Mutating a nanobody against an Actinomycetes DUF402 domain-containing protein

The starting design was a 121-residue nanobody (VHH) set against a DUF402 domain-containing protein from Actinomycetes, possibly just one domain of it. All structures and binding effects here were computed, and none was measured.

Target sequence: MTRWFRTYWDEEDIWFYFEVDADGWVNRQVELRGPDGIPIVAASLTEWQQAQAAGRLSQYEATYGLTAESPVQEWDGYEPHALTAAEFEDVWNRARRHLRSNH

Starting nanobody: QVQLQESGGGVVGPGGSLRLACAFSGRTFIIKAMAWFRQTPGEERDFVAAIRLGDGSTSYGDFVEGRFTITRDNAKNTVNLQMNFLKPEDTADYYCAASREVEVSSPGLYWGQGTQVTVSS

Computed backbone of the complex, before any changes:
């Protein structure tokens, strides 16, 4: 079952937002930096794969970043805070709008 | 944080082989690439090999000349460096590094403690 959560990385002052599939892989990811929550990443694994197949991977990554490249089962030392699907979608849409405008 | 532990260093004769391993753990969701560097006393660290965790693409330093292979073992959260046809000039401390960026560059690297490789002539 798909699940959504966020976790804070204090070293870089970044909130990570994750959409995770049943196998523990990240499908979509948002990263917000600082107290104002400035988006720096809003990436989809599906879009990444499409960009790779289209030969546009560098442009995609420069604009939207990357999703995590290990499954959640391998992660350690983080505190997850559960989200609803709607909460994640709101953050995703705002971050995507921001990154498209500022590329 | 991300923790790195190297293993597999040792002493080998010319033409021999060694397999280095680097186990990485912790907040691995921040890591996009893994790499190996090597260093001899009095010199800067030389790039040996890198692997992008997402697509598995690899790159190598020119001196490798096809002798080394970097791979990722997804089941164990481990990156390996297979070193074949070793030469005395491959003698160095070998360091595993984890990168927050897809391109391996300083200062975005987390470093292991290093493992010594000695190729005796």
């Amino acid at each position: 079952m798909t699940r959504w959560f966020r976790t804070y990385w204090d070293e870089e002052d970044i909130w990570f937002y994750f959409e995770v599939d049943a196998d523990g892989w990240v499908n979509r990811q948002v990263e917000l930096r600082g107290p104002d929550g400035i988006p720096i990443v809003a990436a989809s694994l599906t879009e990444w794969q499409q960009a790779q197949a289209a030969g546009r991977l560098s442009q995609y990554e420069a604009t939207y970043g990357l999703t995590a490249e290990s499954p959640v089962q391998e992660w350690d030392g983080y505190e997850p805070h559960a989200l609803t699907a709607a909460e994640f979608e709101d953050v995703w849409n705002r971050a995507r709008r921001h990154l498209r405008s500022n590329h | 944080q991300v923790q790195l532990q190297e293993s597999g260093g040792g002493v080998v004769g010319p033409g021999g082989s060694l397999r280095l391993a680097c186990a990485f753990s912790g907040r691995t969701f921040i890591i996009k690439a893994m790499a190996w560097f090597r260093q001899t006393p009095g010199e800067e660290r030389d790039f040996v090999a890198a692997i992008r965790l997402g697509d598995g693409s690899t790159s190598y330093g020119d001196f490798v000349e096809g002798r080394f292979t970097i791979t990722r073992d997804n089941a164990k959260n481990t990156v390996n460096l297979q070193m074949n046809f070793l030469k005395p000039e491959d003698t160095a401390d070998y360091y595993c590094a984890a990168s927050r960026e897809v391109e391996v560059s300083s200062p975005g690297l987390y470093w292991g403690q290093g493992t010594q490789v000695t190729v005796s002539s």

Numbering runs sequentially along each chain rather than following an antibody scheme. In CDR1, F29 and I30 lay against a largely aromatic target surface including W9, F16, F18, W75 and Y78. The binder's G26 and R27 made backbone hydrogen bonds with target D76. In CDR2, R52 formed a salt bridge with target E61, while L53 and G54 met target E69. From CDR3, R100 reached target W9 and E12. Each step was compared with the working design, the best one up to that point.

Step 1. R27K+R52D was predicted to bind more weakly and was dropped. In CDR1, K27 kept the backbone bond to target D76 but lost arginine's salt bridge to target D10. In CDR2, D52 gave up the salt bridge to target E61 and put a negative charge near target E69. That repulsion was a plausible cost, though the two mutations could not be judged separately.

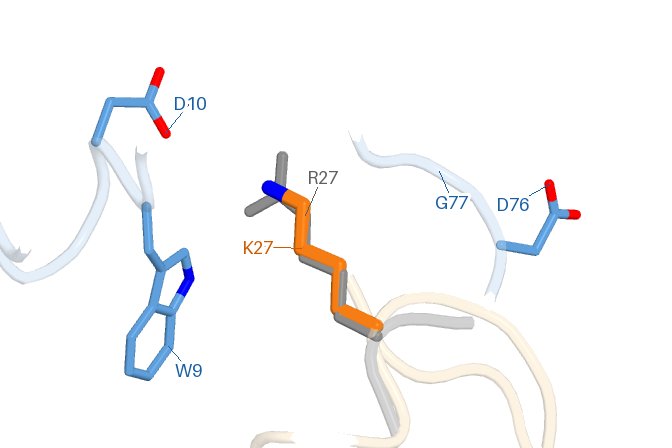
R27K beside target W9, D10, D76 and G77, with the old side chain in gray, the new one in orange and target residues in blue. Only one of the repeated predictions is pictured each time, with dashes for its possible hydrogen bonds; the description keeps to bonds found in a majority of the models.

Step 2. E103G, in CDR3, also gave weaker predicted binding and was not kept. Neither glutamate nor glycine held a steady contact with the target, but the neighboring V102 lost its contact with target L66. Glycine may have loosened the loop.

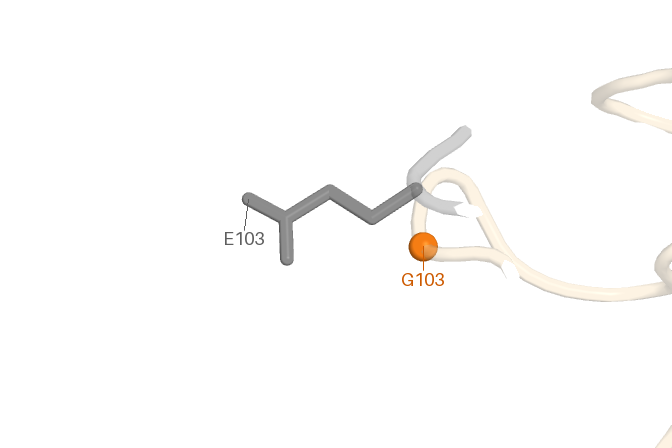
E103G, with no target residue near enough to be drawn.

Step 3. R27Q was predicted to bind more tightly and became the working design. Glutamine kept the hydrogen bonds to the backbone of target D76 and G77 and settled against G77. It gave up arginine's contact with target W9 and the salt bridge to D10, so those appeared dispensable. A shorter, neutral side chain may have fitted this loop better.

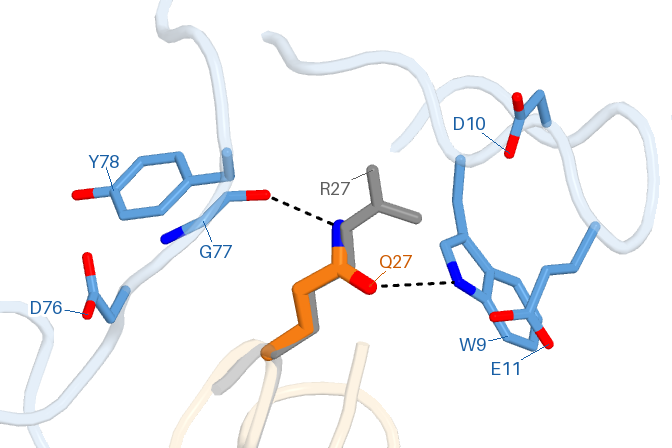
R27Q with target W9, D10, E11, D76, G77 and Y78.

Step 4. With I30M in CDR1, the design was predicted to bind more weakly, so I30 stayed. Methionine touched the same target rings, W9 and F16, and binder Q1 gained a hydrogen bond to target E11. These contacts did not explain the loss. Perhaps the stiffer, branched isoleucine filled the space better.

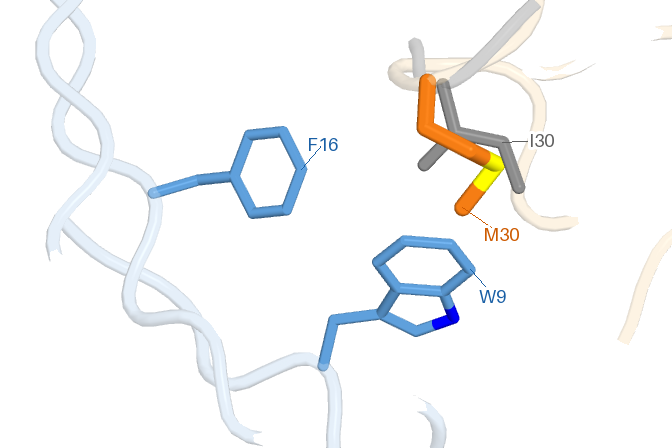
I30M next to target W9 and F16.

Step 5. D55E, in CDR2, left predicted binding about the same and was not adopted. Aspartate had only grazed target W48, Q52 and L57, whereas the longer glutamate rested against W48. The extra reach brought no evident benefit.

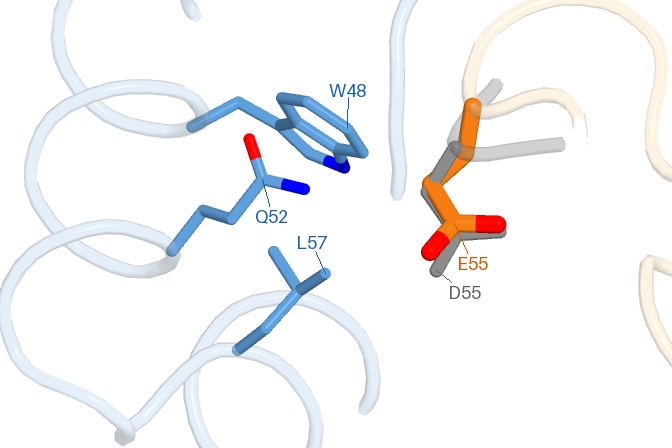
D55E near target W48, Q52 and L57.

Step 6. F29N+L53P was predicted to bind much more weakly and was discarded. The complex could not be modelled with confidence, so the new contacts were unknown. In CDR1, F29 had nestled among target T7, F16, F18, W75 and Y78, a site poorly suited to a small polar asparagine. In CDR2, L53 had leaned on target E69, and proline could have distorted that loop. Either mutation, or both, may have been responsible.

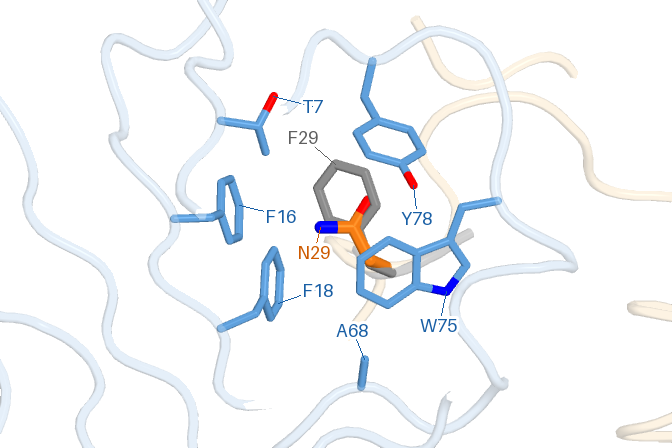
F29N with target T7, F16, F18, A68, W75 and Y78.

Step 7. R52L alone made predicted binding much weaker and was rejected. The salt bridge to target E61, on a helix, disappeared, and leucine found no lasting contact in its place. A short hydrocarbon side chain had nothing to offer that carboxylate.

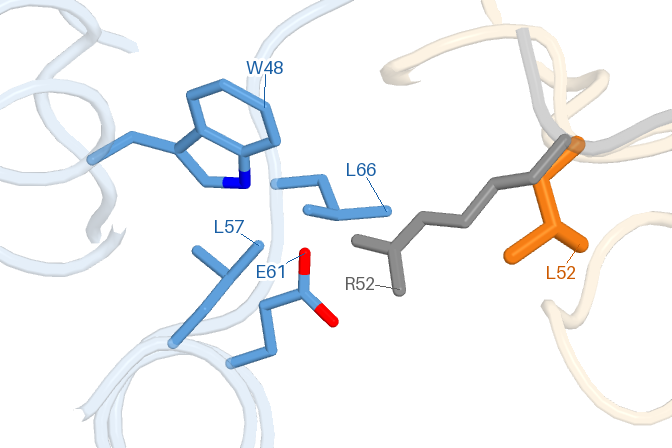
R52L with target W48, L57, E61 and L66.

Step 8. I31R, in CDR1, was likewise predicted to bind much more weakly and was set aside. Isoleucine had only brushed target E69, and arginine made no steady contact despite that nearby acid. Binder Q27 and Y110 gained contact with target W9, but G26 and Q27 lost their backbone bonds to target D76, and T28 lost its hydrogen bond to target S70. This suggested that I31 helped hold CDR1 in shape.

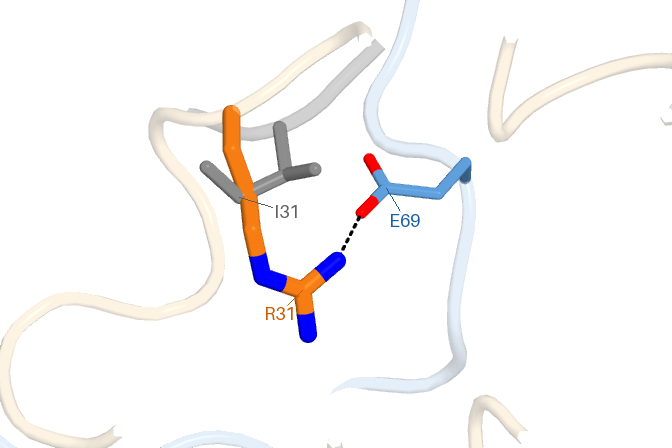
I31R near target E69.

Step 9. The R52H variant was predicted to bind more weakly, and arginine was retained. Histidine still reached target E61, but with a hydrogen bond in place of the salt bridge. Shorter and usually uncharged, it seemed only a partial substitute.

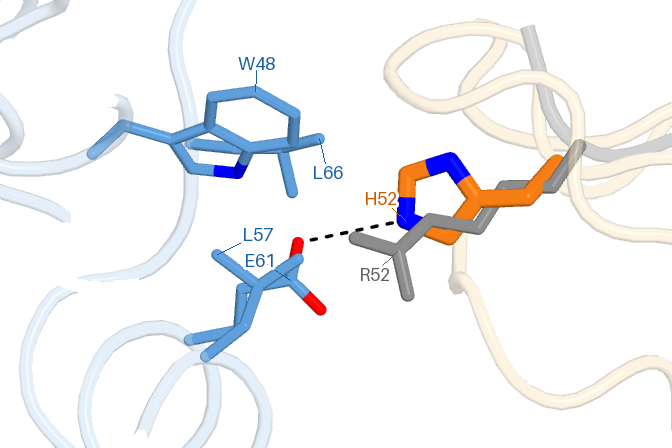
R52H with target W48, L57, E61 and L66.

Step 10. R52K also weakened predicted binding and was not carried forward. Lysine preserved the positive charge yet held no steady contact with target E61. Arginine's reach and broad guanidinium group therefore seemed to matter beyond charge alone. The smaller losses with lysine and histidine than with leucine suggested that a polar group still helped.

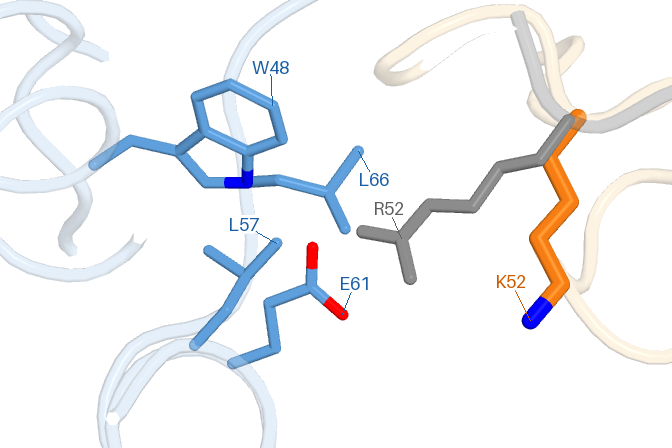
R52K with target W48, L57, E61 and L66.

Step 11. Q27G+G54N was predicted to bind much more weakly and was abandoned. G27 kept its backbone bond to target D76 but lost hold of G77. In CDR2, G54 had lain just at the edge of target W48 and E69, while N54 pressed against E69 and hydrogen-bonded to it. Despite this, binder L53 slipped off E69, G26 lost its bond to target D76, and T28 lost its bond to target S70. Both loops seemed disturbed, and neither mutation could be singled out.

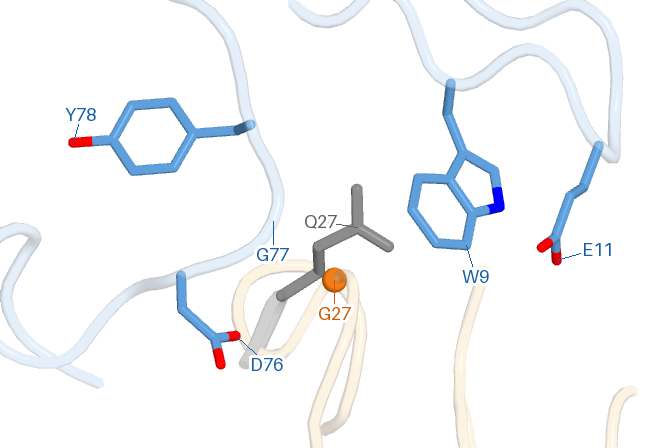
Q27G with target W9, E11, D76, G77 and Y78.

Step 12. L53Y+P107G was predicted to bind more tightly, and both mutations entered the working design. Y53 lay against target E69 as leucine had, and CDR3 position 107 made no steady contact before or after. Elsewhere, binder K32 gained a salt bridge to target E31, and the backbones of G54 and D55 gained hydrogen bonds to target E69 and E61, respectively. Framework R72 lost its bond to the E69 backbone. The binder seemed to have reseated, whether through the larger ring, a more flexible CDR3 or both.

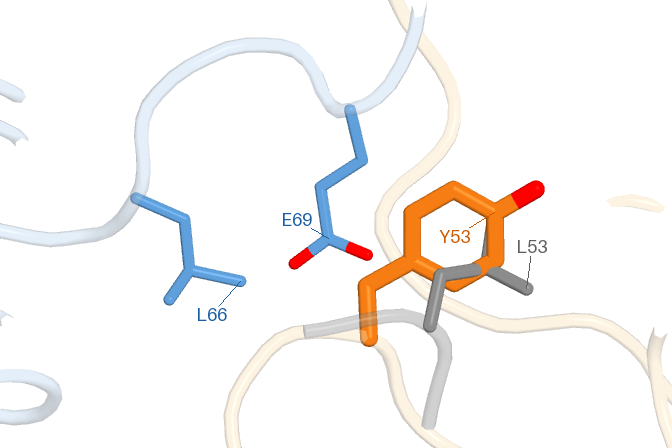
L53Y near target L66 and E69, with the old binder laid onto the new pose.

Step 13. Predicted binding became much weaker with G54S, so glycine stayed. Serine kept the backbone bond to target E69 and added contact with target W48. However, binder D55 lost its backbone bond to target E61, and K32 lost its salt bridge to target E31. Even a small side chain appeared to push CDR2 out of position.

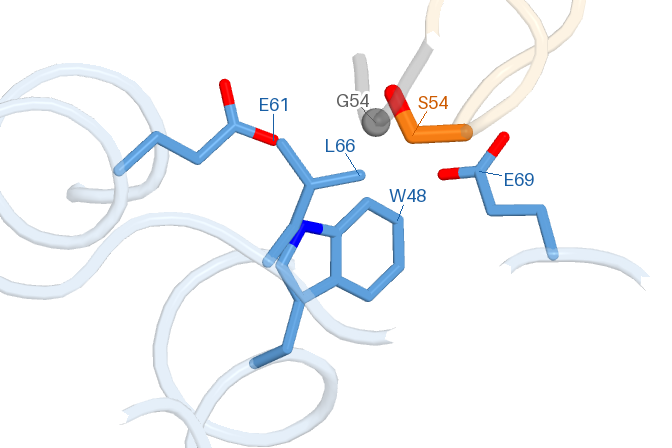
G54S with target W48, E61, L66 and E69.

Step 14. K32D, in CDR1, was predicted to bind much more weakly and was dropped. Lysine had paired with E31 on a target strand, while aspartate merely skimmed the target stretch from L66 to E69. The backbone bonds from binder Q27 to target D76 and from D55 to target E61 also went. Reversing the charge probably suited this acidic surface poorly.

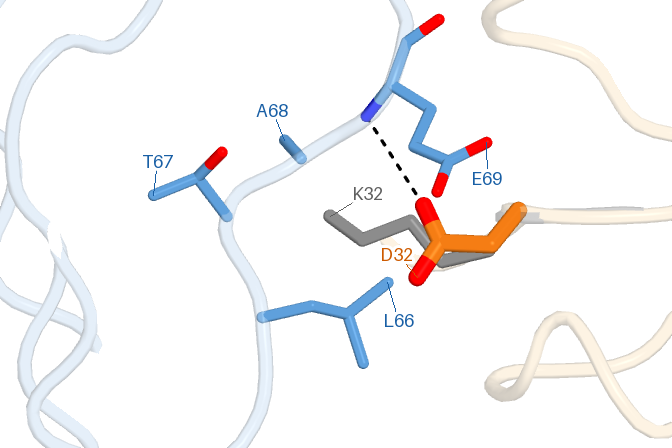
K32D near target L66, T67, A68 and E69, with the old binder laid onto the new pose.

Step 15. R100N, in CDR3, was predicted to bind more tightly and joined the working design. By now arginine touched target W9 and E12 and formed a salt bridge with E31, but it also sat near the positive target R33. Asparagine kept only the W9 contact, and binder Y110 gained a hydrogen bond to W9. Relief from repulsion may have outweighed the lost salt bridge, especially as binder K32 already paired with E31.

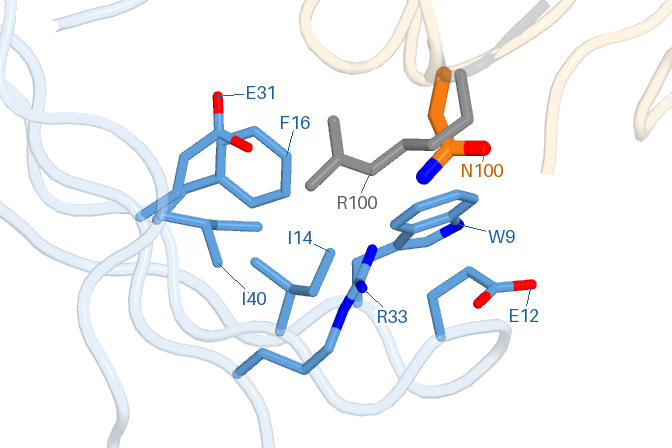
R100N with target W9, E12, I14, F16, E31, R33 and I40.

Step 16. G54A was predicted to bind much more weakly and was not kept. Alanine touched target W48 but lost the backbone bond to target E69, and binder D55 again lost its bond to target E61. As with serine, and possibly asparagine, the turn seemed to need glycine's small size or backbone freedom.

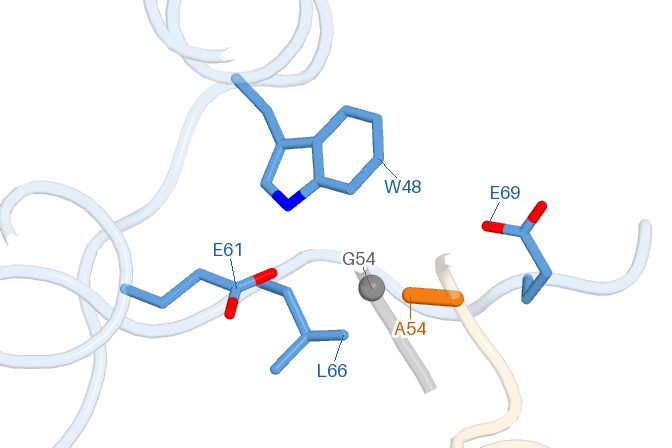
G54A with target W48, E61, L66 and E69.

The best design came from step 15 and carried R27Q+L53Y+R100N+P107G. It was predicted to bind much more tightly than the start, with a confidently modelled interface.

Final nanobody: QVQLQESGGGVVGPGGSLRLACAFSGQTFIIKAMAWFRQTPGEERDFVAAIRYGDGSTSYGDFVEGRFTITRDNAKNTVNLQMNFLKPEDTADYYCAASNEVEVSSGGLYWGQGTQVTVSS

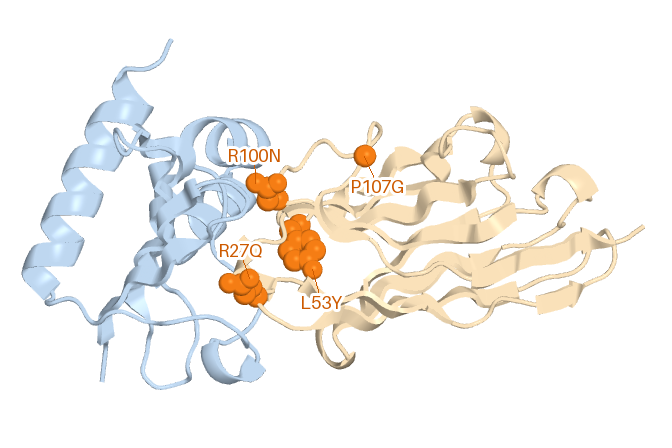
The whole final complex, with the target in pale blue, the binder in pale orange and side chains that differ from the start as orange spheres.

Overall, the predictions favored hydrophobic CDR1 side chains on the target's aromatic surface: F29 among F16, F18, W75 and Y78, and branched I30 against W9 and F16. They favored neutral Q27 beside target G77, with backbone bonds to D76, and I31 as a likely support for the loop. Positive charge was favored where it met a target acid, with R52 on E61 and K32 on E31, while neutral N100 was preferred against target W9, near R33. Near target E69, the predictions favored G54 and also Y53, though tyrosine was tested only together with G107.

The predictions argued against any of the side chains tried at binder position 54, replacing R52, an acid at 32, arginine at 31, methionine at 30 and glycine at 103. New contacts were not enough when the backbone hydrogen bonds seating CDR1 and CDR2 were lost.